A proline in a helix of small nuclear ribonucleoprotein E, a core component of the spliceosome, offered its rigid, nonpolar ring to a 63-residue minibinder. All structures and outcomes described here were computed rather than measured, and real binding may differ.

Target sequence: MTGRGGGGGRRVLLLPINFIFKLLQSHATVSVWLYEQLSIRIEGKIRGFDEFMNLVIDDAVEVKQITKTNDKETRRPLGQILLKGDNVSLIQSLTG

Starting binder: PIRFNGDYSREIVAVEPDSPRILRVSWLLENPNGEYLVILRVRRDEDPYDALERFLAAVDAAQ

The two are predicted to dock like this:
């Protein structure tokens, strides 16, 4: 307590792995971008992860983005998947 | 565009198994508009910040 924990809501510098844990605990729906595949994203809820960023995704949906050559977003349910960390390029929350 | 204009944290995730001079590095970018975790392959002899800026520029151009 002597250090007092903080200045009240300022920037919190989470490590990247702790961000993933936060997303898991909050039941966030996330969008995961794939290495060298900017036109395809996986959306779903993180059920598990490890230190290499391998992810178990529940209710996973493959989302093909609108591109210059494809004017229709396509969604394909995948169920539960394991997404290998070496294919993960970006993770963001869709639910806040 | 996703610009790095806030605070960040960084972790080394792994050494690439077949290319030991390449690291997988993750960043958490904390911007007012949201939080983004980015994972990139970065050569040991390059500034990781330059790799991040290249990725963000590529994302911006693809949109």
């Amino acid at each position: 307590m002597t250090g007092r924990g903080g200045g009240g809501g300022r920037r919190v510098l989470l490590l990247p792995i702790n961000f993933i844990f936060k997303l898991l605990q909050s039941h966030a729906t996330v969008s995961v971008w794939l290495y060298e595949q900017l036109s395809i994203r996986i959306e779903g809820k993180i059920r598990g992860f490890d230190e290499f960023m391998n992810l178990v995704i529940d209710d996973a949906v493959e989302v093909k983005q609108i591109t210059k050559t494809n004017d229709k977003e396509t969604r394909r349910p995948l169920g539960q998947i394991l997404l290998k960390g070496d294919n993960v390029s970006l993770i963001q929350s869709l639910t806040g | 565009p996703i610009r790095f204009n806030g605070d960040y944290s960084r972790e080394i995730v792994a050494v690439e198994p077949d290319s030991p001079r390449i690291l997988r590095v993750s960043w958490l970018l904390e911007n007012p508009n949201g939080e983004y975790l980015v994972i990139l392959r970065v050569r040991r002899d390059e500034d990781p910040y330059d790799a991040l800026e290249r990725f963000l520029a590529a994302v911006d151009a693809a949109q």

That proline, Pro16, lay against binder Glu11, Ser26, Leu28 and Leu37. The binder's third strand paired with a target strand, its Leu37 and Ile39 making backbone hydrogen bonds to target Ile91 and Ser89. From the binder's helix, Phe55 and Val59 reached target Leu90 and Trp33. This design was the first reference, the best so far, on which substitutions were made and judged.

In trial 1, R24H/L28F/L37K was predicted to reduce affinity, and no reliable complex emerged. Binder Arg24 had rested on target Asp86, and both leucines on target Pro16 and Phe19. Burying a charged lysine there was probably costly, although its effect was not isolated.

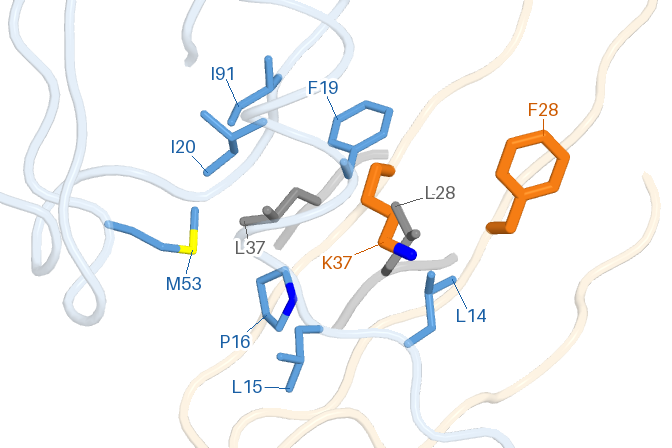
L37K and L28F, with old side chains gray and new ones orange, near target residues in blue, including Pro16, Phe19 and Ile20. Here and below, any dashes link polar atoms that lie close in one sampled model; the description keeps to bonds found in a majority of the models.

When I12G/E35Q/I39A was introduced in trial 2, the modelled complex became far tighter, and the variant became the reference. Binder Gly12 grazed target Leu14 and Pro16, Gln35 replaced a salt bridge to target Lys22 with a hydrogen bond, and Ala39 left target Val88 while keeping Met53 and the backbone bond. The binder shifted, bringing its Ile2, Ala14 and Phe55 onto target Leu90, Pro16 and Leu38, respectively, and its Ser9 off target Leu13. Smaller side chains may have permitted this reseating.

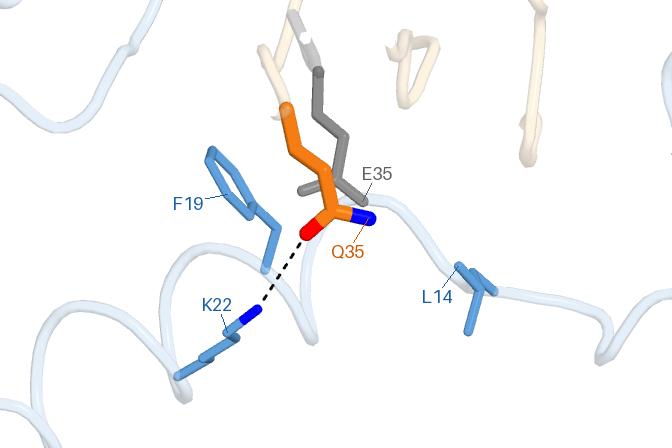
E35Q with target Leu14, Phe19 and Lys22.

For R24E/L40T/Q63S, in trial 3, the predicted interface was far worse, with no dependable binding geometry. Binder Arg24 had hydrogen-bonded to the backbone of target Gly85, while Leu40 brushed target Tyr35 and Gln63 lay on target Trp33. Glutamate cannot replace arginine as a hydrogen-bond donor, which may have contributed.

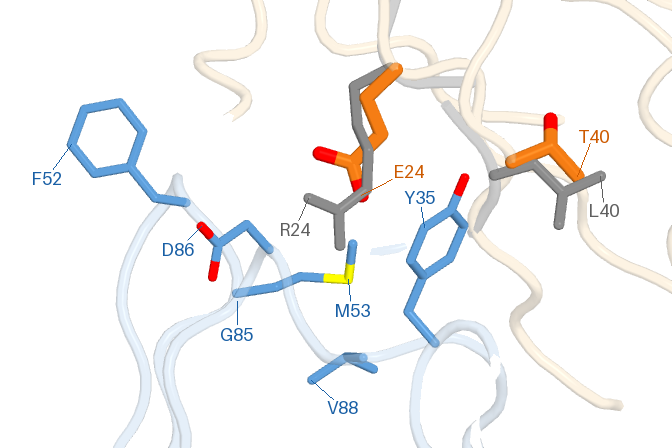
R24E and L40T with target residues including Tyr35, Gly85 and Asp86.

In trial 4, A39L/L40Y lowered the expected affinity sharply and left the binder's placement uncertain. Both substitutions enlarged side chains on the pairing strand, near target Met53 and Tyr35, and the bulk may have held the backbones apart.

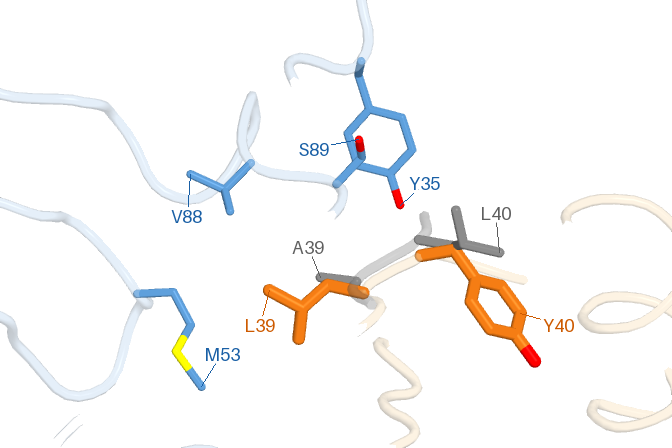
A39L and L40Y with target Tyr35, Met53, Val88 and Ser89.

The computed effect of R10M/R24Y/A62E, in trial 5, was a large reduction in binding, without a trustworthy pose. Binder Arg10 had lacked a steady partner, and Ala62 had only skimmed target Leu38 and Arg41. Loss of the bond from binder Arg24 to the target backbone was therefore a plausible, unproven cause.

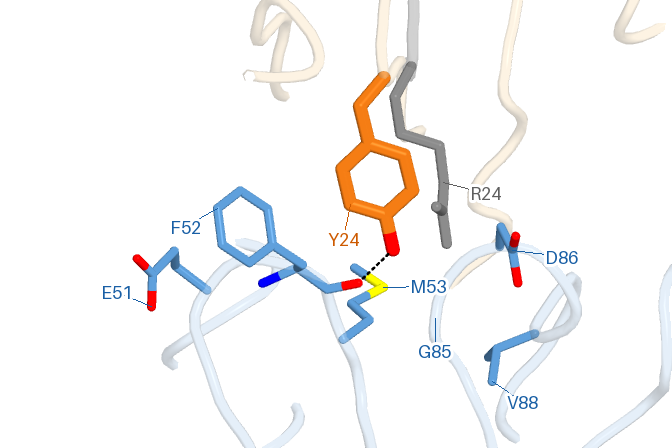
R24Y with target residues including Phe52, Gly85 and Asp86.

In trial 6, I2V/A14L/P32E was modelled as an affinity-reducing change. In a binder loop, the shorter Val2 kept target Trp33 but lost Leu90 and Gln92. Binder Leu14 still met target Pro16, and position 32 remained unengaged. The bond from binder Gln35 to target Lys22 also disappeared, and no new contact offset these losses.

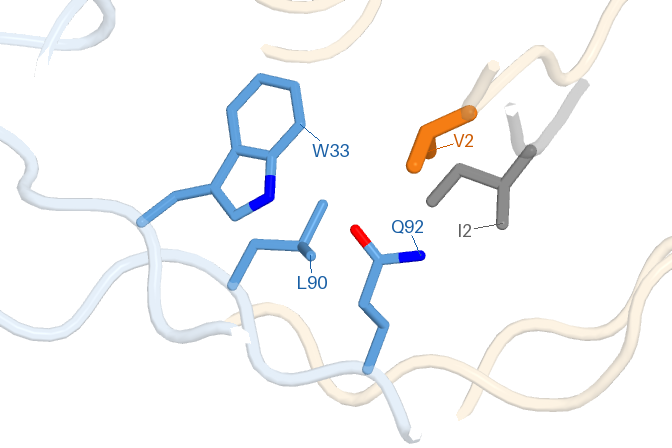
I2V with target Trp33, Leu90 and Gln92.

When V13W/A14H/V15Y was introduced in trial 7, the predicted complex was far weaker. On the binder's first strand, neither Trp13 nor Tyr15 found a steady partner, and position 14 traded target Pro16 for a glancing contact with Glu51. Binder Leu28 also left Pro16, suggesting that the large rings disturbed neighbouring packing.

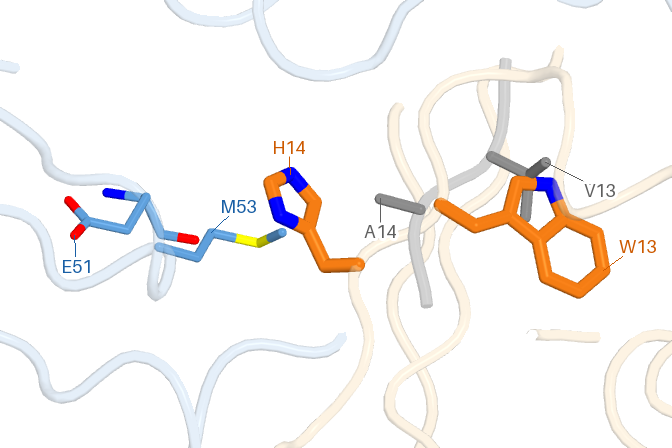
V13W and A14H with target Glu51 and Met53, the old binder superposed on the new pose.

For L28A/L37P, in trial 8, the computed interface was far worse, and no convincing arrangement was found. The leucines had together covered target Leu14, Pro16, Phe19, Ile20, Met53 and Ile91. Alanine offers much less nonpolar surface, and proline lacks the amide hydrogen used in strand pairing, so either could have done harm.

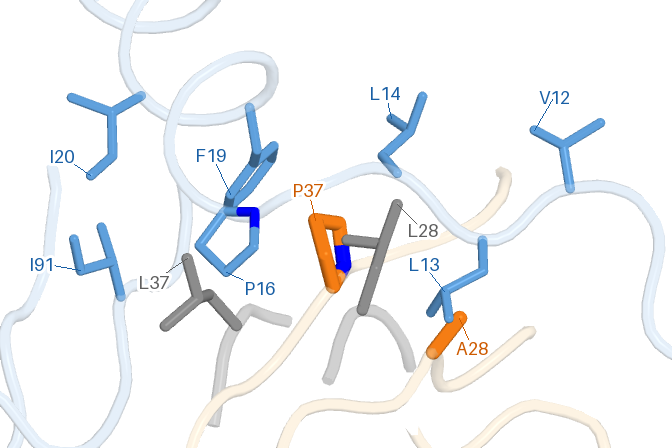
L37P and L28A with target residues including Pro16, Phe19 and Ile91.

In trial 9, S26A/W27F greatly lowered the predicted affinity. On the binder's second strand, Ala26 stayed on target Pro16, while Phe27 lost the tryptophan's faint contact with it. The binder moved, its Val13 reaching the proline as Ala14 and Leu28 withdrew, so the original pair may have helped to position the sheet.

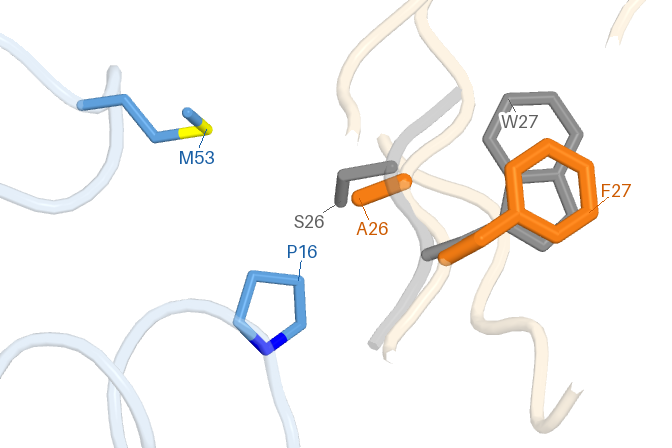
S26A and W27F with target Pro16 and Met53.

The expected effect of A14H/E16I, in trial 10, was a reduction in binding. Binder His14 retained target Pro16, and Ile16 gained target Phe52. However, binder Leu28, Phe55 and Gln63 parted from target Pro16, Leu38 and Trp33, respectively, which apparently outweighed the added packing.

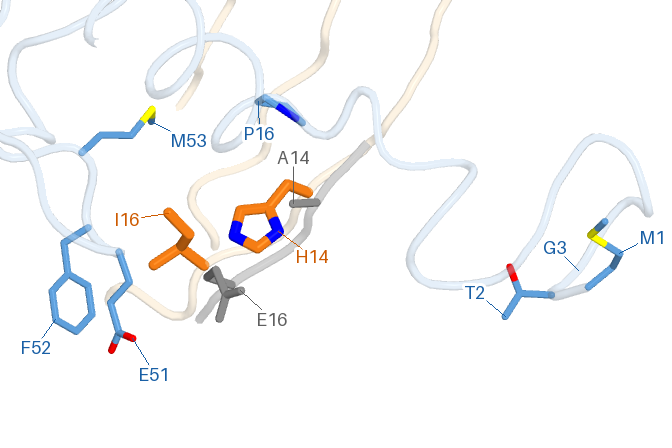
A14H and E16I with target residues including Pro16, Glu51 and Phe52.

In trial 11, S9Y/E16T/V38Q was predicted to be strongly affinity-reducing, and the binder could not be placed reliably. Of the replaced residues, only Val38 had a steady contact, with target Leu90. A polar amide probably suited that leucine poorly.

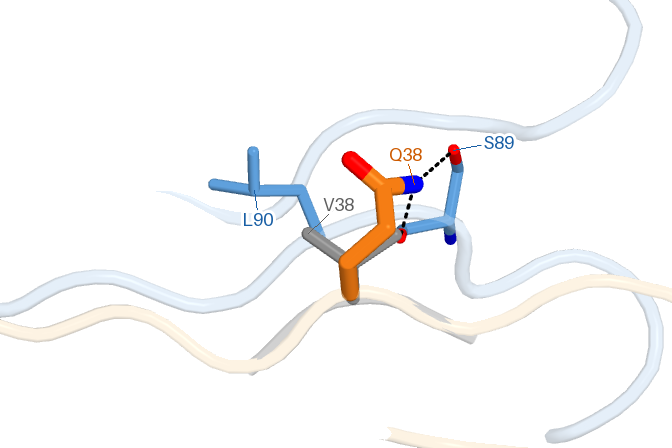
V38Q with target Ser89 and Leu90.

When V15L/L40F was introduced in trial 12, the modelled complex was far weaker and its geometry unresolved. Binder Val15 had made no lasting contact, and Leu40 had merely grazed target Tyr35, so the contacts did not explain a loss this large.

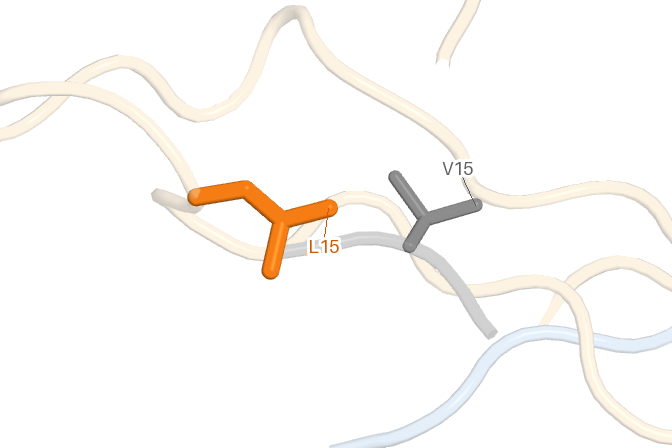
V15L, with the variant superposed on the earlier pose and no target residue near enough to draw.

For A39M/R41K, in trial 13, the predicted interface was far worse. Locally it looked sound, as binder Met39 added target Val88 and Lys41 hydrogen-bonded to target Tyr35 and Asp86. Yet binder Ile2, Leu28 and Gln35 lost target Leu90, Pro16 and Lys22, respectively. The longer side chain at 39 may have unsettled the wider fit.

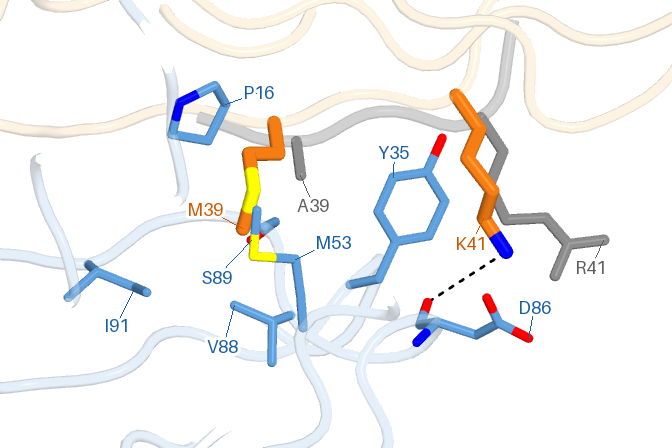
A39M and R41K with target residues including Tyr35, Met53, Asp86 and Val88.

In trial 14, I2V/D18Y raised the computed affinity, and both substitutions entered the reference. Binder Asp18 had been unengaged, whereas Tyr18 lay against target Asp86 and hydrogen-bonded to it. Binder Val2 lost the isoleucine's contacts, though Tyr36 picked up target Leu90. Replacing a carboxylate with a hydrogen-bond donor near an acidic residue seemed the likelier benefit, but D18Y was never tested alone.

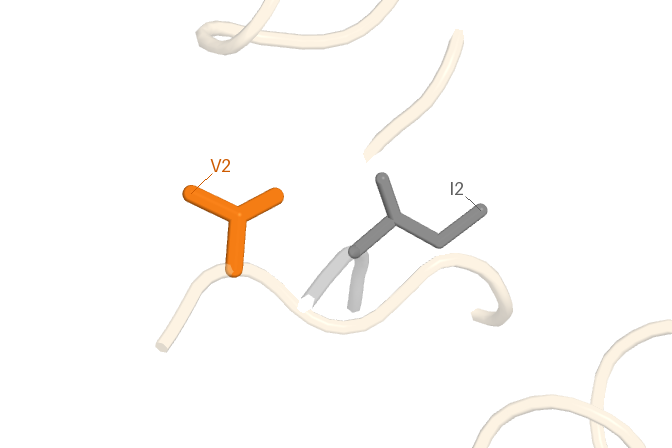
I2V, with the old binder superposed on the new pose and no target residue near enough to draw.

The predicted effect of E11L/R43P, in trial 15, was an improvement in binding, and this variant became the reference. Binder Leu11 formed a backbone hydrogen bond with target Leu14, which the glutamate had only brushed, perhaps because leucine better favors an extended strand. Binder position 43 stayed clear of the target. Binder Val2 regained target Trp33, while Gln35 released target Lys22, and Phe4 and Tyr36 left target Leu90.

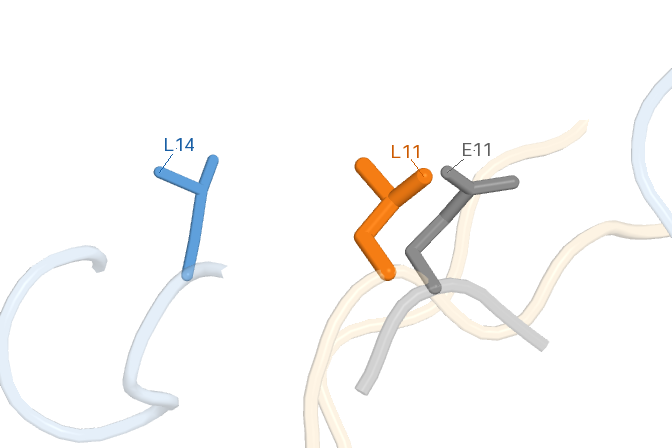
E11L with target Leu14.

In trial 16, Y36H/F55M was expected to reduce affinity. Binder His36 added a hydrogen bond to target Gln92, but Met55 scarcely reached target Leu38 and Ser89 and lost Leu90. The flexible methionine probably replaced the broad phenyl ring poorly.

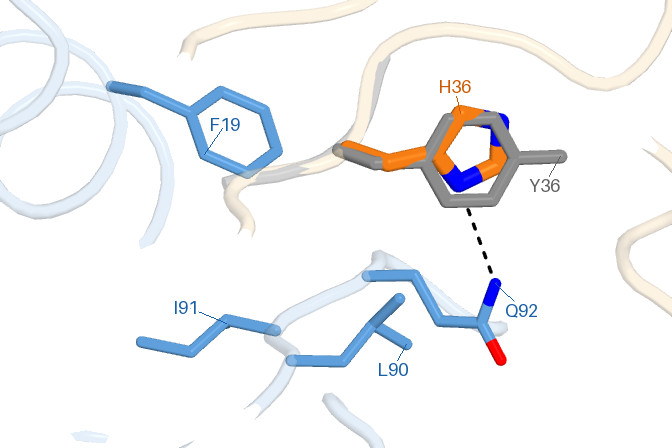
Y36H with target Phe19, Leu90, Ile91 and Gln92.

When S9T/E53D was introduced in trial 17, predicted binding was about the same, and the reference was kept. Binder position 9 had no steady contact before or after, and Asp53 gave up only a marginal one with target Gly3, as suited conservative changes at the periphery.

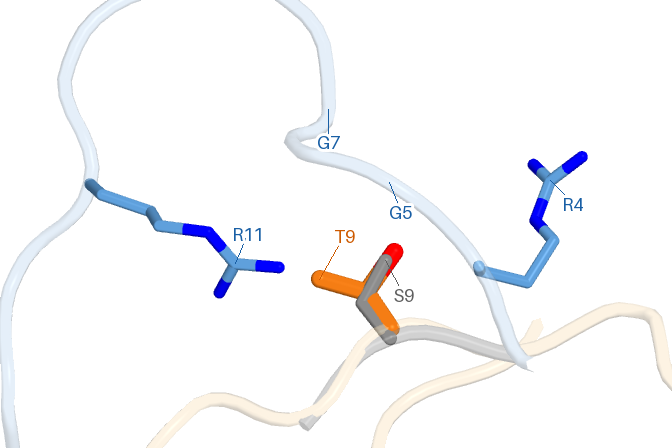
S9T with target Arg4, Gly5, Gly7 and Arg11.

The best design was that of trial 15, carrying I2V/E11L/I12G/D18Y/E35Q/I39A/R43P. Its interface was modelled with confidence, and it was predicted to bind far better than the starting binder.

Final binder: PVRFNGDYSRLGVAVEPYSPRILRVSWLLENPNGQYLVALRVPRDEDPYDALERFLAAVDAAQ

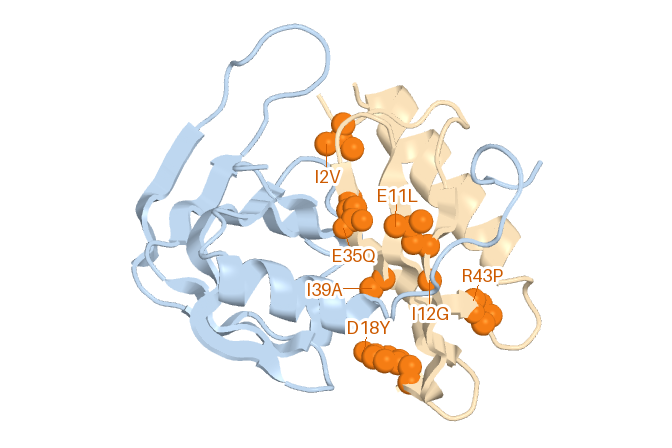
The final complex, with the target pale blue, the binder pale orange and side chains that differ from the start as orange spheres.

The predictions favored a binder that paired its backbone with target Ser89, Ile91 and Leu14 and surrounded those bonds with nonpolar packing. Binder Leu28 and Leu37 covered target Pro16 and Phe19, with small Ala14 and Ser26 alongside. Binder Val38 and aromatic Phe55 met target Leu90, Val2 and Val59 met target Trp33, and a small Ala39 sat on target Met53. Around target Gly85 and Asp86, the preferred partners were hydrogen-bond donors: binder Tyr18, Arg24 and Arg41.

Because substitutions always came in groups, the cautions remained inferences. The predictions disfavored charge or proline at binder position 37, polarity at 38, extra bulk at 13–15 or 39, and replacement of Arg24, Leu28, Leu40 or Phe55. New local contacts did not pay when they came with the loss of binder Leu28 from target Pro16.